The site on the DprA winged helix domain-containing protein from Chthoniobacter posed a mixed chemical problem. Its helices carried several glutamates and an arginine beside small nonpolar side chains, and a nearby loop offered exposed backbone. A binder had to cover the nonpolar surface while compensating the charged and polar groups for the water they lost.

Target sequence: MTMDAHPKIPWPGTYLGRLQAVTLELRNCGAQASVEMLMERFSGVTPEQVEATLAALVLFGRVDKKGDLFVVTGKE

The starting binder was an antibody Fv: VH: EVQLVESGGGLVQPKGSLKLSCAASGFNFDDYNMNWVRQAPGKGLEWVARITSKILLGATYYADSVKDRFTISRDDSQSMLYLQMNNLKTEDTAMYYCVRSKSEDFDPPDDYYFAYWGQGTLVTVSA VL: DIQMTQSTSSLSASLGDRVTISCRASQDISNYLNWYQQKPDGTVKVLIYYASKLASGVPSRFSGSGSGTDYSLTISNLEQEDIATYFCQQYNSVTYTFGGGTKLEIK

Computed backbone of the complex, before any changes:
């Protein structure tokens, strides 16, 4: 799986929008991605914001952290 | 008061190893991302590594110049930050600073900068 | 890593002058840029964060501007205490990077 060059997605302004957008982009990356890979998908974002959104997804059981990768659990 | 006190610097030969420590006090250590920044004599500042807070799952990131040779770690129960440095090179000679960000709050993030710096510990790598 | 270039490594100016220090990023960093001052004794403090916001306790003669890849720090009405080295630093990537620094001297 490769992330082709295309316009970055504006970082959502709401907490729920961030959860939804990061979940979608994880699935678009083959159901797993690193923070660095997600940083390349979004504009107007810091690593800390991506990390915080991923940590929430891990807490909610939608994503597992495996080393540097965050992997969608298959729960919906 | 926020205090960061580095230790463990010294003289080491190329390809050697050294472990730096930073004792933190005056804040809830496990709430903050922590960083190492270095400065070679007569040179500029270089960010080396970051480890995220407990709530951000302790993720680690490294500058390209040190990746695979250095390991950042933390012990939240002792409020200690570490830098394990392996396969040292002469270009690793620098003052190493333990650094904390201004805020533990990641949203909104516009005031995210290095606010608290220790006084540093000197690492000299020479044959 | 995002490269941060400060093309001027040293700069001399007179008291009362207005000086501008430039910083260029190798890619758009969306204003996630800080300016730091390092005094001759080695102490470091932030002056400007988020490209243009003045940090608490910093004199208003310091200002930041720019967007995208090109950013500037301006010091108006230069004072003796402004003898320092100035660094830009980006935080739009998982790896933070500093510019090479600009040393300011008063002639």
């Amino acid at each position: 799986m490769t992330m082709d060059a295309h316009p970055k997605i504006p970082w959502p302004g709401t907490y729920l929008g961030r959860l939804q957008a990061v979940t979608l982009e994880l699935r678009n990356c083959g159901a797993q991605a690193s923070v660095e890979m997600l940083m390349e998908r979004f504009s107007g974002v810091t690593p800390e914001q991506v990390e915080a959104t991923l940590a929430a997804l891990v807490l909610f059981g939608r994503v597992d952290k495996k080393g540097d990768l965050f992997v969608v659990t298959g729960k919906e | 008061e926020v205090q960061l006190v580095e230790s463990g610097g010294g003289l080491v030969q190329p390809k050697g190893s050294l472990k730096l420590s930073c004792a933190a006090s005056g804040f809830n250590f496990d709430d903050y991302n922590m960083n190492w920044v270095r400065q070679a004599p007569g040179k500029g500042l270089e960010w080396v590594a970051r480890i995220t807070s407990k709530i951000l799952l302790g993720a680690t990131y490294y500058a390209d110049s040190v990746k695979d040779r250095f390991t950042i770690s933390r012990d939240d129960s002792q409020s200690m930050l570490y830098l394990q440095m392996n396969n040292l090179k002469t270009e690793d000679t620098a003052m190493y600073y333990c650094v904390r960000s201004k805020s533990e709050d990641f949203d909104p993030p516009d005031d995210y900068y290095f606010a608290y710096w220790g006084q540093g510990t000197l690492v000299t790598v020479s044959a | 890593d995002i490269q941060m270039t400060q093309s001027t490594s040293s700069l001399s100016a007179s008291l009362g002058d207005r000086v501008t220090i430039s910083c260029r990023a190798s890619q758009d960093i969306s204003n996630y840029l800080n300016w730091y001052q390092q005094k001759p004794d080695g102490t470091v403090k932030v002056l400007i964060y988020y490209a243009s916001k003045l940090a608490s306790g910093v004199p208003s003669r310091f200002s930041g501007s720019g967007s995208g890849t090109d950013y500037s720090l301006t010091i108006s009405n230069l004072e003796q205490e402004d003898i320092a080295t100035y660094f830009c630093q980006q935080y739009n990537s998982v790896t933070y990077t500093f510019g090479g620094g600009t040393k300011l001297e008063i002639k």

All structures here were generated by a model, and the effects on binding were computed from them rather than measured. Residue numbers run sequentially along each chain and follow no antibody numbering scheme.

At the start, heavy Arg50 formed salt bridges with target Glu48 and Glu51, supported by hydrogen bonds from heavy Tyr112 and light Tyr96 to the former and from heavy Tyr61 to the latter. Heavy Leu56 and Leu57 covered the surface around target Ala52 and Ala55, while the light chain met the target loop from Gly44 to Thr46. This Fv was the first working design, and each round was compared with the working design of the time.

## Round 1: heavy Asp107

Mutating heavy aspartate 107 to asparagine had a negative predicted effect, and the working design stayed as it was. This CDR-H3 aspartate had formed a salt bridge with target Arg18. Asparagine has nearly the same shape without the charge, so the ion pair probably mattered, although the variant could not be placed reliably on the target.

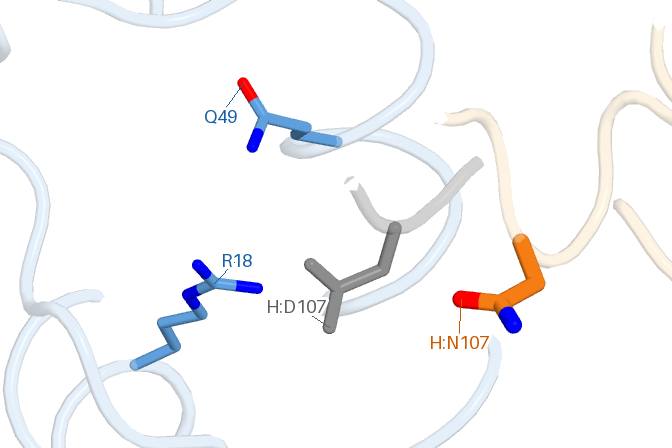
Heavy aspartate 107 to asparagine, overlaid on the earlier pose, with the old side chain gray, the new one orange, and target Arg18 and Gln49 blue. Here and below, any dashes link polar atoms that lie close in one sampled model; the text counts only contacts that most of the models share.

## Round 2: light Tyr32

With light tyrosine 32 mutated to serine, the Fv was predicted to bind more weakly, so the mutation was dropped. The CDR-L1 tyrosine had lain against target Gly44, Val45 and Thr46 and hydrogen bonded to the Gly44 backbone. No dependable pose emerged for serine, which retains a hydroxyl but was presumably too small to cover the loop.

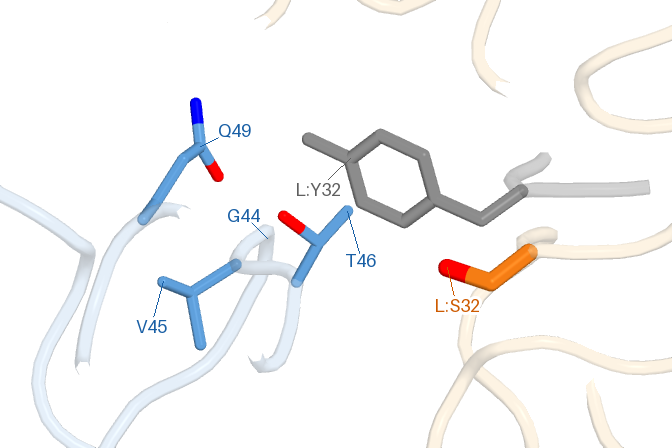
Light tyrosine 32 to serine, beside target Gly44, Val45, Thr46 and Gln49.

## Round 3: light Tyr32

The predicted effect of mutating light tyrosine 32 to tryptophan was strongly negative, and tyrosine stayed. The placement of the variant was again uncertain. Aromatic character alone was evidently not enough for the target loop, perhaps because the larger fused ring did not fit where a single ring had.

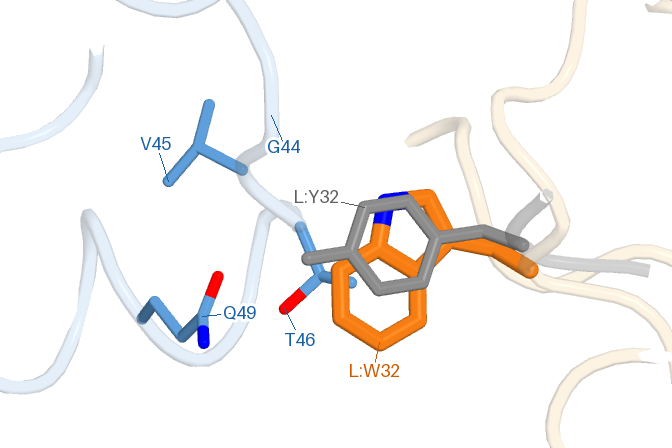
Light tyrosine 32 to tryptophan, with target Gly44, Val45, Thr46 and Gln49.

## Round 4: heavy Asn33 and Leu57

This round combined heavy asparagine 33 to tyrosine with heavy leucine 57 to glutamine. The variant was predicted to bind much more weakly and was discarded. Asn33, in CDR-H1, had only grazed target Glu48 and Glu51, whereas Leu57, in CDR-H2, had rested on target Ala55, Val58 and Lys65. Tyrosine may have crowded the glutamates, or glutamine's amide may have suited the largely nonpolar patch poorly. With both changed and no trustworthy pose, neither could be singled out.

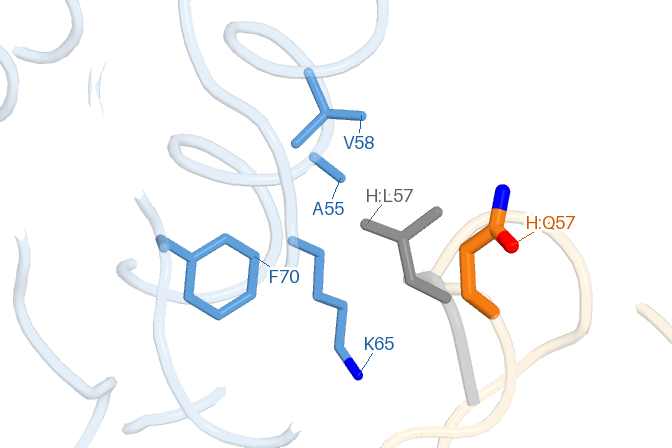
Heavy leucine 57 to glutamine, overlaid on the earlier pose near target Ala55, Val58, Lys65 and Phe70.

## Round 5: heavy Phe106 and light Tyr96

Heavy phenylalanine 106 to tyrosine and light tyrosine 96 to glutamate together had a large negative predicted effect, and neither was kept. Phe106 had contacted target Glu48 and Ala52, and Tyr96 had hydrogen bonded to that same glutamate. Putting a carboxylate next to another carboxylate was a plausible cause. However, the new complex was too uncertain to interpret, and the added hydroxyl at heavy 106 could also have contributed.

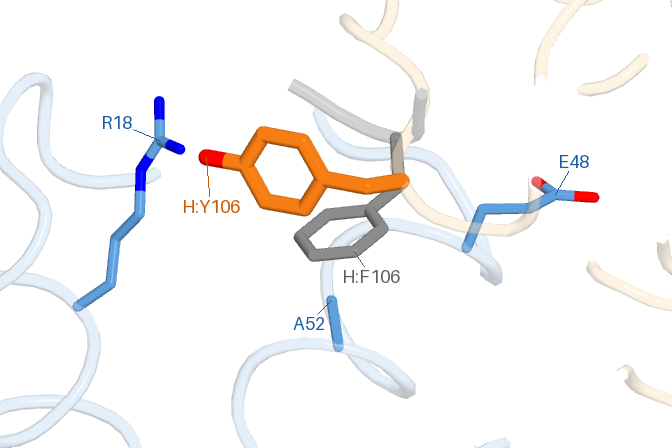
Heavy phenylalanine 106 to tyrosine, overlaid on the earlier pose with target Arg18, Glu48 and Ala52.

## Round 6: heavy Tyr112

Mutating heavy tyrosine 112 to threonine left predicted binding about the same, and the working design kept tyrosine. The CDR-H3 tyrosine had both pressed against target Glu48 and hydrogen bonded to it, while threonine hardly reached it. The ring and its hydrogen bond therefore seemed dispensable, possibly because the glutamate had other partners.

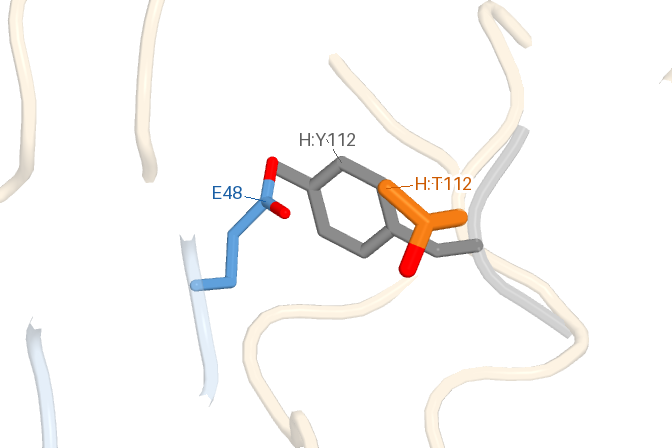
Heavy tyrosine 112 to threonine, next to target Glu48.

## Round 7: light Thr95

With light threonine 95 mutated to arginine, the Fv was predicted to bind more tightly and became the working design. Threonine at this CDR-L3 position had made no consistent contact with the target. Arginine formed a salt bridge with Glu36 on a target helix. Its length and positive charge likely let it engage a carboxylate at a spot where neighboring light Val94 had offered only packing.

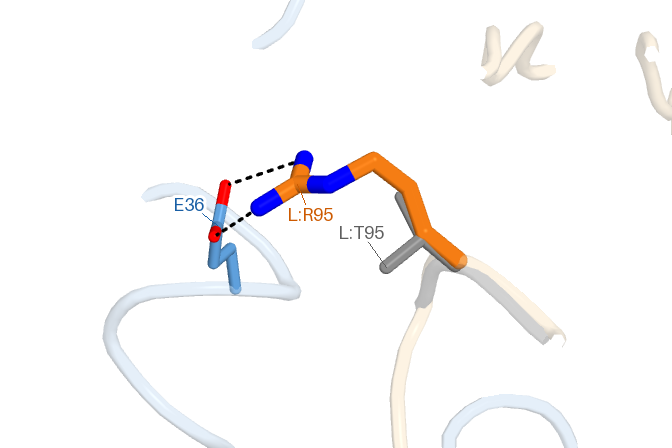
Light threonine 95 to arginine, with target Glu36.

## Round 8: heavy Leu56

Heavy leucine 56 to glycine had a strongly negative predicted effect and was not carried forward. This CDR-H2 leucine had sat against target Glu51 and Ala52, and the glycine variant had no well-defined position on the target. Glycine removes the side chain and loosens the backbone, so lost packing and a more mobile loop were both reasonable explanations.

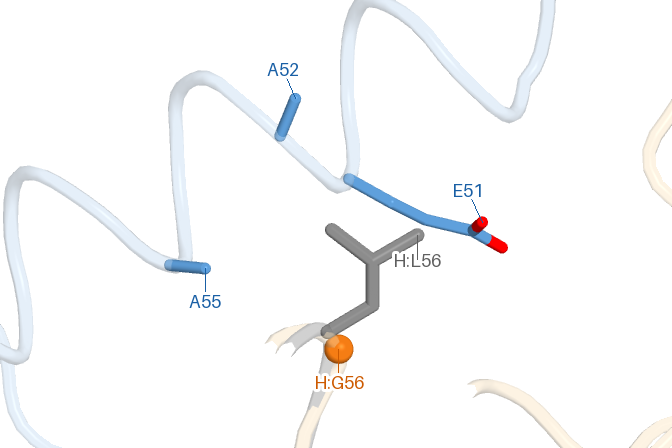
Heavy leucine 56 to glycine, beside target Glu51, Ala52 and Ala55.

## Round 9: heavy Asn33 and Ile55

A variant carrying heavy asparagine 33 to arginine and heavy isoleucine 55 to valine was predicted to bind more weakly and was set aside. Where asparagine had just brushed target Glu48, arginine packed against it and formed salt bridges with both Glu48 and Glu51. Heavy 55 stayed at the fringe of target Ala55 with either side chain. Elsewhere, the salt bridge from heavy Asp107 to target Arg18 disappeared. That loss may have outweighed the new ion pairs, though the mutations were not tested separately.

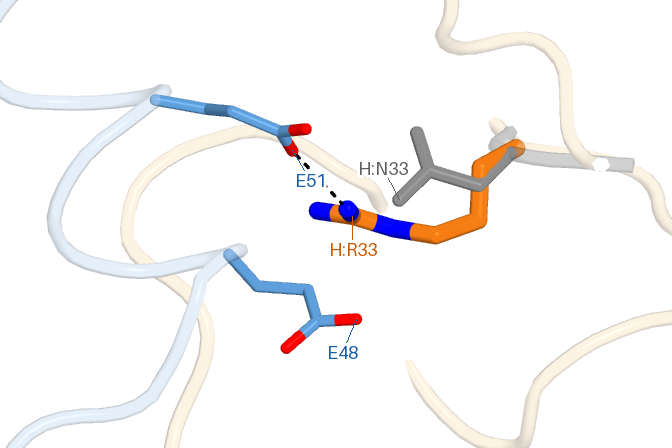
Heavy asparagine 33 to arginine, with target Glu48 and Glu51.

## Round 10: heavy Asn33

For heavy asparagine 33 to lysine, made alone, the predicted effect was negative, so asparagine remained. Lysine turned a glancing contact with target Glu48 into packing and a salt bridge. However, heavy Asp107 again lost its bridge to target Arg18, and heavy Leu57 lost its packing against target Ala55. Taken with the previous round, this suggested that a long cation here reached the glutamate at the expense of the surrounding fit.

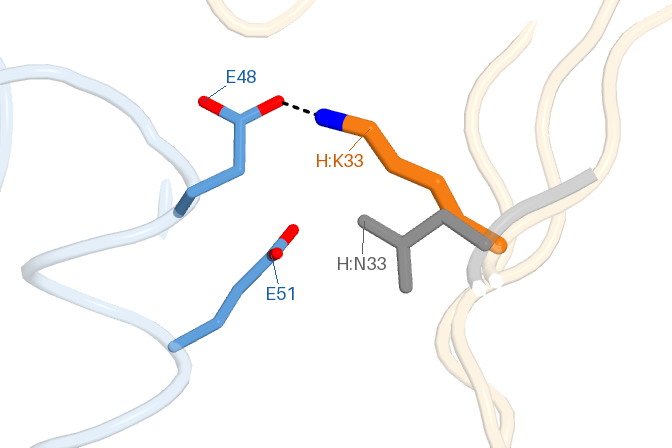
Heavy asparagine 33 to lysine, near target Glu48 and Glu51.

## Round 11: light Tyr91

Light tyrosine 91 to phenylalanine was predicted to be roughly neutral and was not adopted. Either ring at this CDR-L3 position lay against target Thr46, which implied that the ring supplied the contact and the hydroxyl added little.

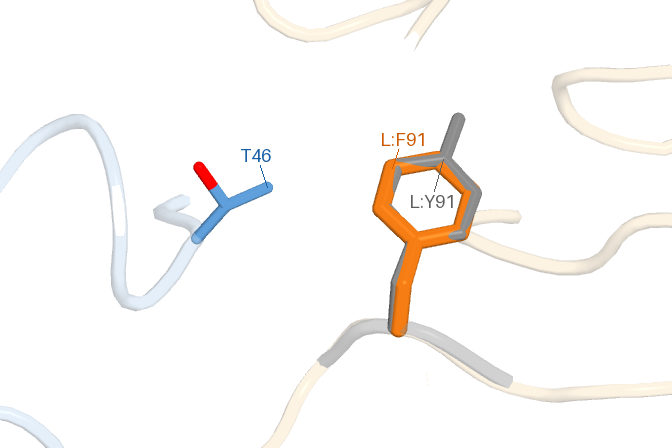
Light tyrosine 91 to phenylalanine, beside target Thr46.

## Round 12: light Tyr32

Mutating light tyrosine 32 to phenylalanine had a positive predicted effect, and it joined light Arg95 in the working design. Phenylalanine preserved the packing against target Gly44, Val45 and Thr46 while giving up the hydrogen bond to the Gly44 backbone. Since serine and tryptophan had both fared worse than tyrosine, the loop seemed to favor a single six-membered ring. A partly buried hydroxyl must shed water, and here its hydrogen bond may not have repaid that cost.

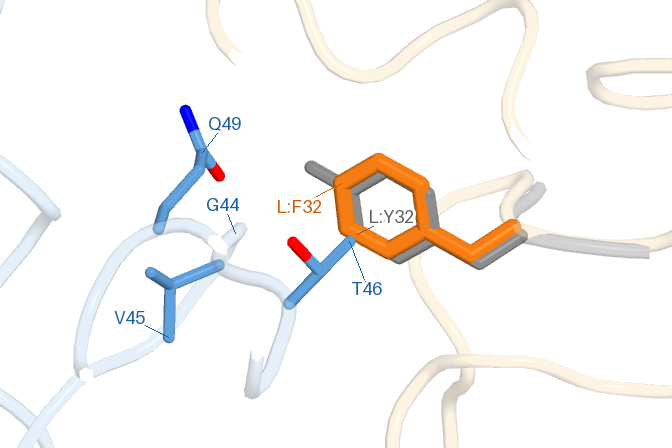
Light tyrosine 32 to phenylalanine, with target Gly44, Val45, Thr46 and Gln49.

## Round 13: heavy Gly58 and Phe106

Heavy glycine 58 to tyrosine came together with heavy phenylalanine 106 to proline. The variant was predicted to bind more tightly, and both mutations entered the working design. The contacts did not explain this: heavy 58 had no persistent target contact before or after, and proline only skimmed target Glu48 and Ala52, where phenylalanine had packed against Glu48. Replacing glycine and introducing proline both restrict a backbone, so loop shape may have been involved, but neither mutation could be credited alone.

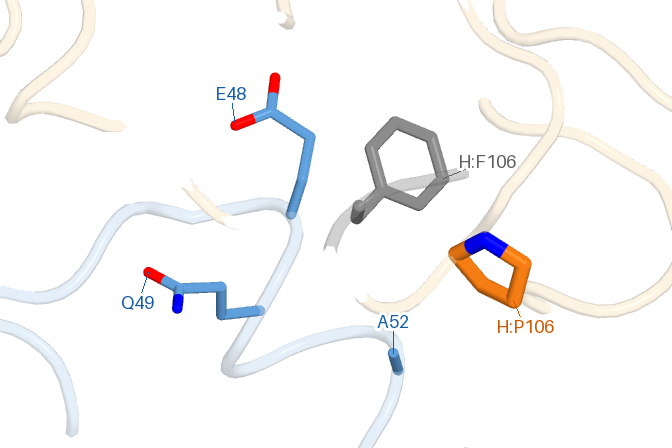
Heavy phenylalanine 106 to proline, near target Glu48, Gln49 and Ala52.

## Round 14: heavy Tyr112

The Fv with heavy tyrosine 112 mutated to glycine was predicted to bind far more weakly and was rejected. Tyrosine had still been resting against target Glu48, and the variant gave no reliable pose. Because threonine had been tolerated in an earlier working design, loss of the ring seemed an incomplete explanation. CDR-H3 may have needed some side chain here to hold its shape.

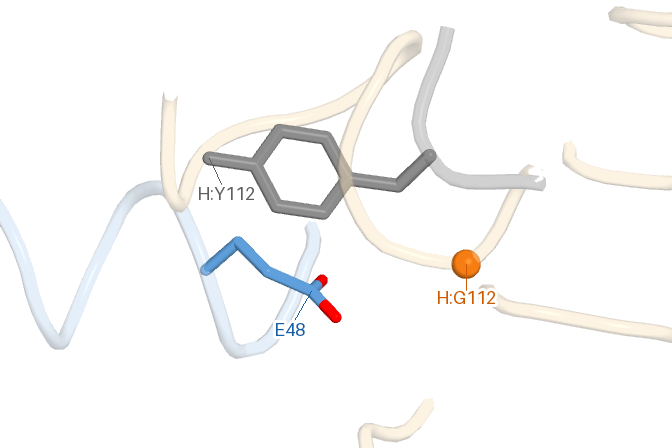
Heavy tyrosine 112 to glycine, overlaid on the earlier pose beside target Glu48.

## Round 15: light Asn92

The predicted effect of light asparagine 92 to valine was negative, and asparagine was retained. This CDR-L3 residue had hydrogen bonded to the backbone of target Val45. Valine, whose side chain cannot hydrogen bond, made only faint contact with target Met39, Val45 and Pro47, apparently too little to replace the polar interaction.

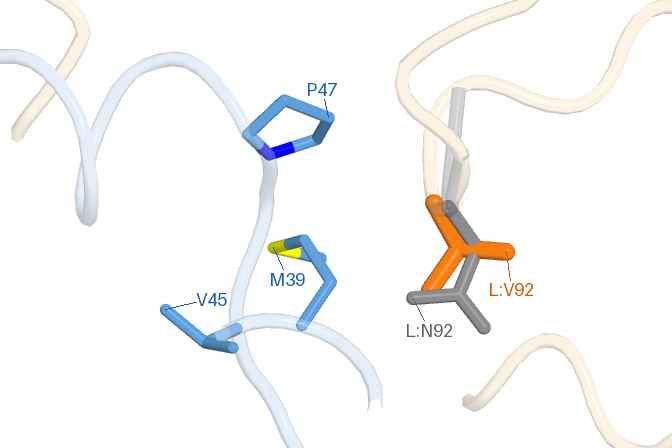
Light asparagine 92 to valine, with target Met39, Val45 and Pro47.

## Round 16: heavy Leu57 and Tyr112

Combining heavy leucine 57 to proline with heavy tyrosine 112 to aspartate had a strongly negative predicted effect, and the working design was unchanged. Leucine had covered target Ala55, Val58 and Lys65, and tyrosine had lain against target Glu48. Proline could have distorted CDR-H2, and aspartate could have repelled the glutamate. Both remained guesses, since the mutations came together and the resulting pose was doubtful.

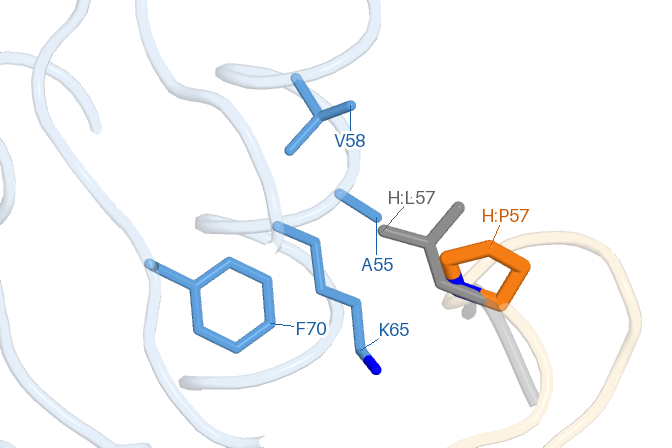
Heavy leucine 57 to proline, overlaid on the earlier pose with target Ala55, Val58, Lys65 and Phe70.

## Round 17: heavy Asn28 and Asp30

Heavy asparagine 28 to threonine plus heavy aspartate 30 to serine made no clear difference to predicted binding, and neither was kept. These CDR-H1 positions had no regular contact with the target in either form. Elsewhere, heavy Pro106 settled against target Glu48 and heavy Asp107 gained a hydrogen bond to target Gln49, without evident benefit.

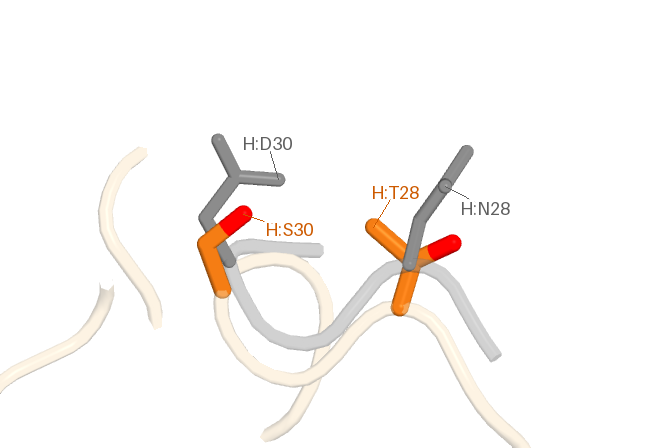
Heavy asparagine 28 to threonine and aspartate 30 to serine, with no target residue near enough to draw.

## Round 18: heavy Leu56 and light Ser93

With heavy leucine 56 mutated to phenylalanine and light serine 93 to tryptophan, the Fv was predicted to bind much more weakly and was discarded. Phenylalanine contacted target Ala52 as leucine had. Serine had scarcely met target Met39 and Pro47, whereas tryptophan pressed against target Glu36, Met39 and Glu40. The Fv also shifted on the target, and light Val94 lost its packing against target Pro47. Added bulk at one or both positions may have displaced a better overall fit.

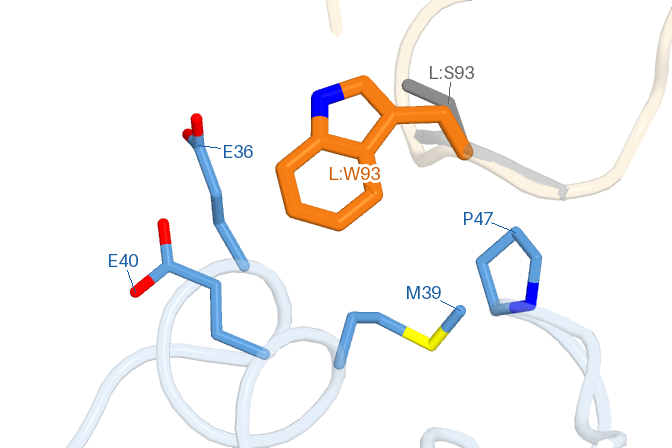
Light serine 93 to tryptophan, with target Glu36, Met39, Glu40 and Pro47.

## The resulting design

The best design came from round 13 and carried light Phe32 and Arg95 with heavy Tyr58 and Pro106. It was predicted to bind far more tightly than the starting Fv, with moderate confidence in the modelled interface.

Final sequence: VH: EVQLVESGGGLVQPKGSLKLSCAASGFNFDDYNMNWVRQAPGKGLEWVARITSKILLYATYYADSVKDRFTISRDDSQSMLYLQMNNLKTEDTAMYYCVRSKSEDPDPPDDYYFAYWGQGTLVTVSA VL: DIQMTQSTSSLSASLGDRVTISCRASQDISNFLNWYQQKPDGTVKVLIYYASKLASGVPSRFSGSGSGTDYSLTISNLEQEDIATYFCQQYNSVRYTFGGGTKLEIK

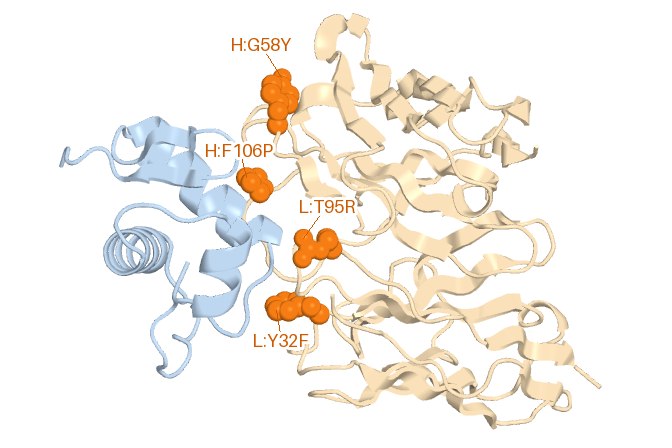
The whole final complex, with the target pale blue, the binder pale orange, and side chains that differ from the start as orange spheres.

## What the predictions favored

The predictions favored matched charges at particular places: arginine at light 95 for target Glu36, and aspartate at heavy 107 for target Arg18. In the final model, heavy Arg50 and Tyr61 served target Glu51 and light Tyr96 hydrogen bonded to target Glu48, though none of these three was mutated alone.

At the target loop, they favored phenylalanine at light 32, a hydrogen-bonding asparagine at light 92, and either tyrosine or phenylalanine at light 91. Medium-sized aliphatic side chains supplied much of the other packing, with heavy Leu56 and Leu57 over target Ala52, Ala55 and Val58, and light Val94 over target Val35 and Pro47. Heavy Tyr58 and Pro106 were supported only as a pair.

The predictions disfavored glycine at heavy 56 or 112, serine or tryptophan at light 32, valine at light 92, and loss of the charge at heavy 107. Paired mutations also cast suspicion on glutamine or proline at heavy 57, acids facing target Glu48, and extra bulk at heavy 56 or light 93. Long cations at heavy 33 were disfavored despite forming salt bridges, so a new contact on this target was best judged together with whatever it displaced.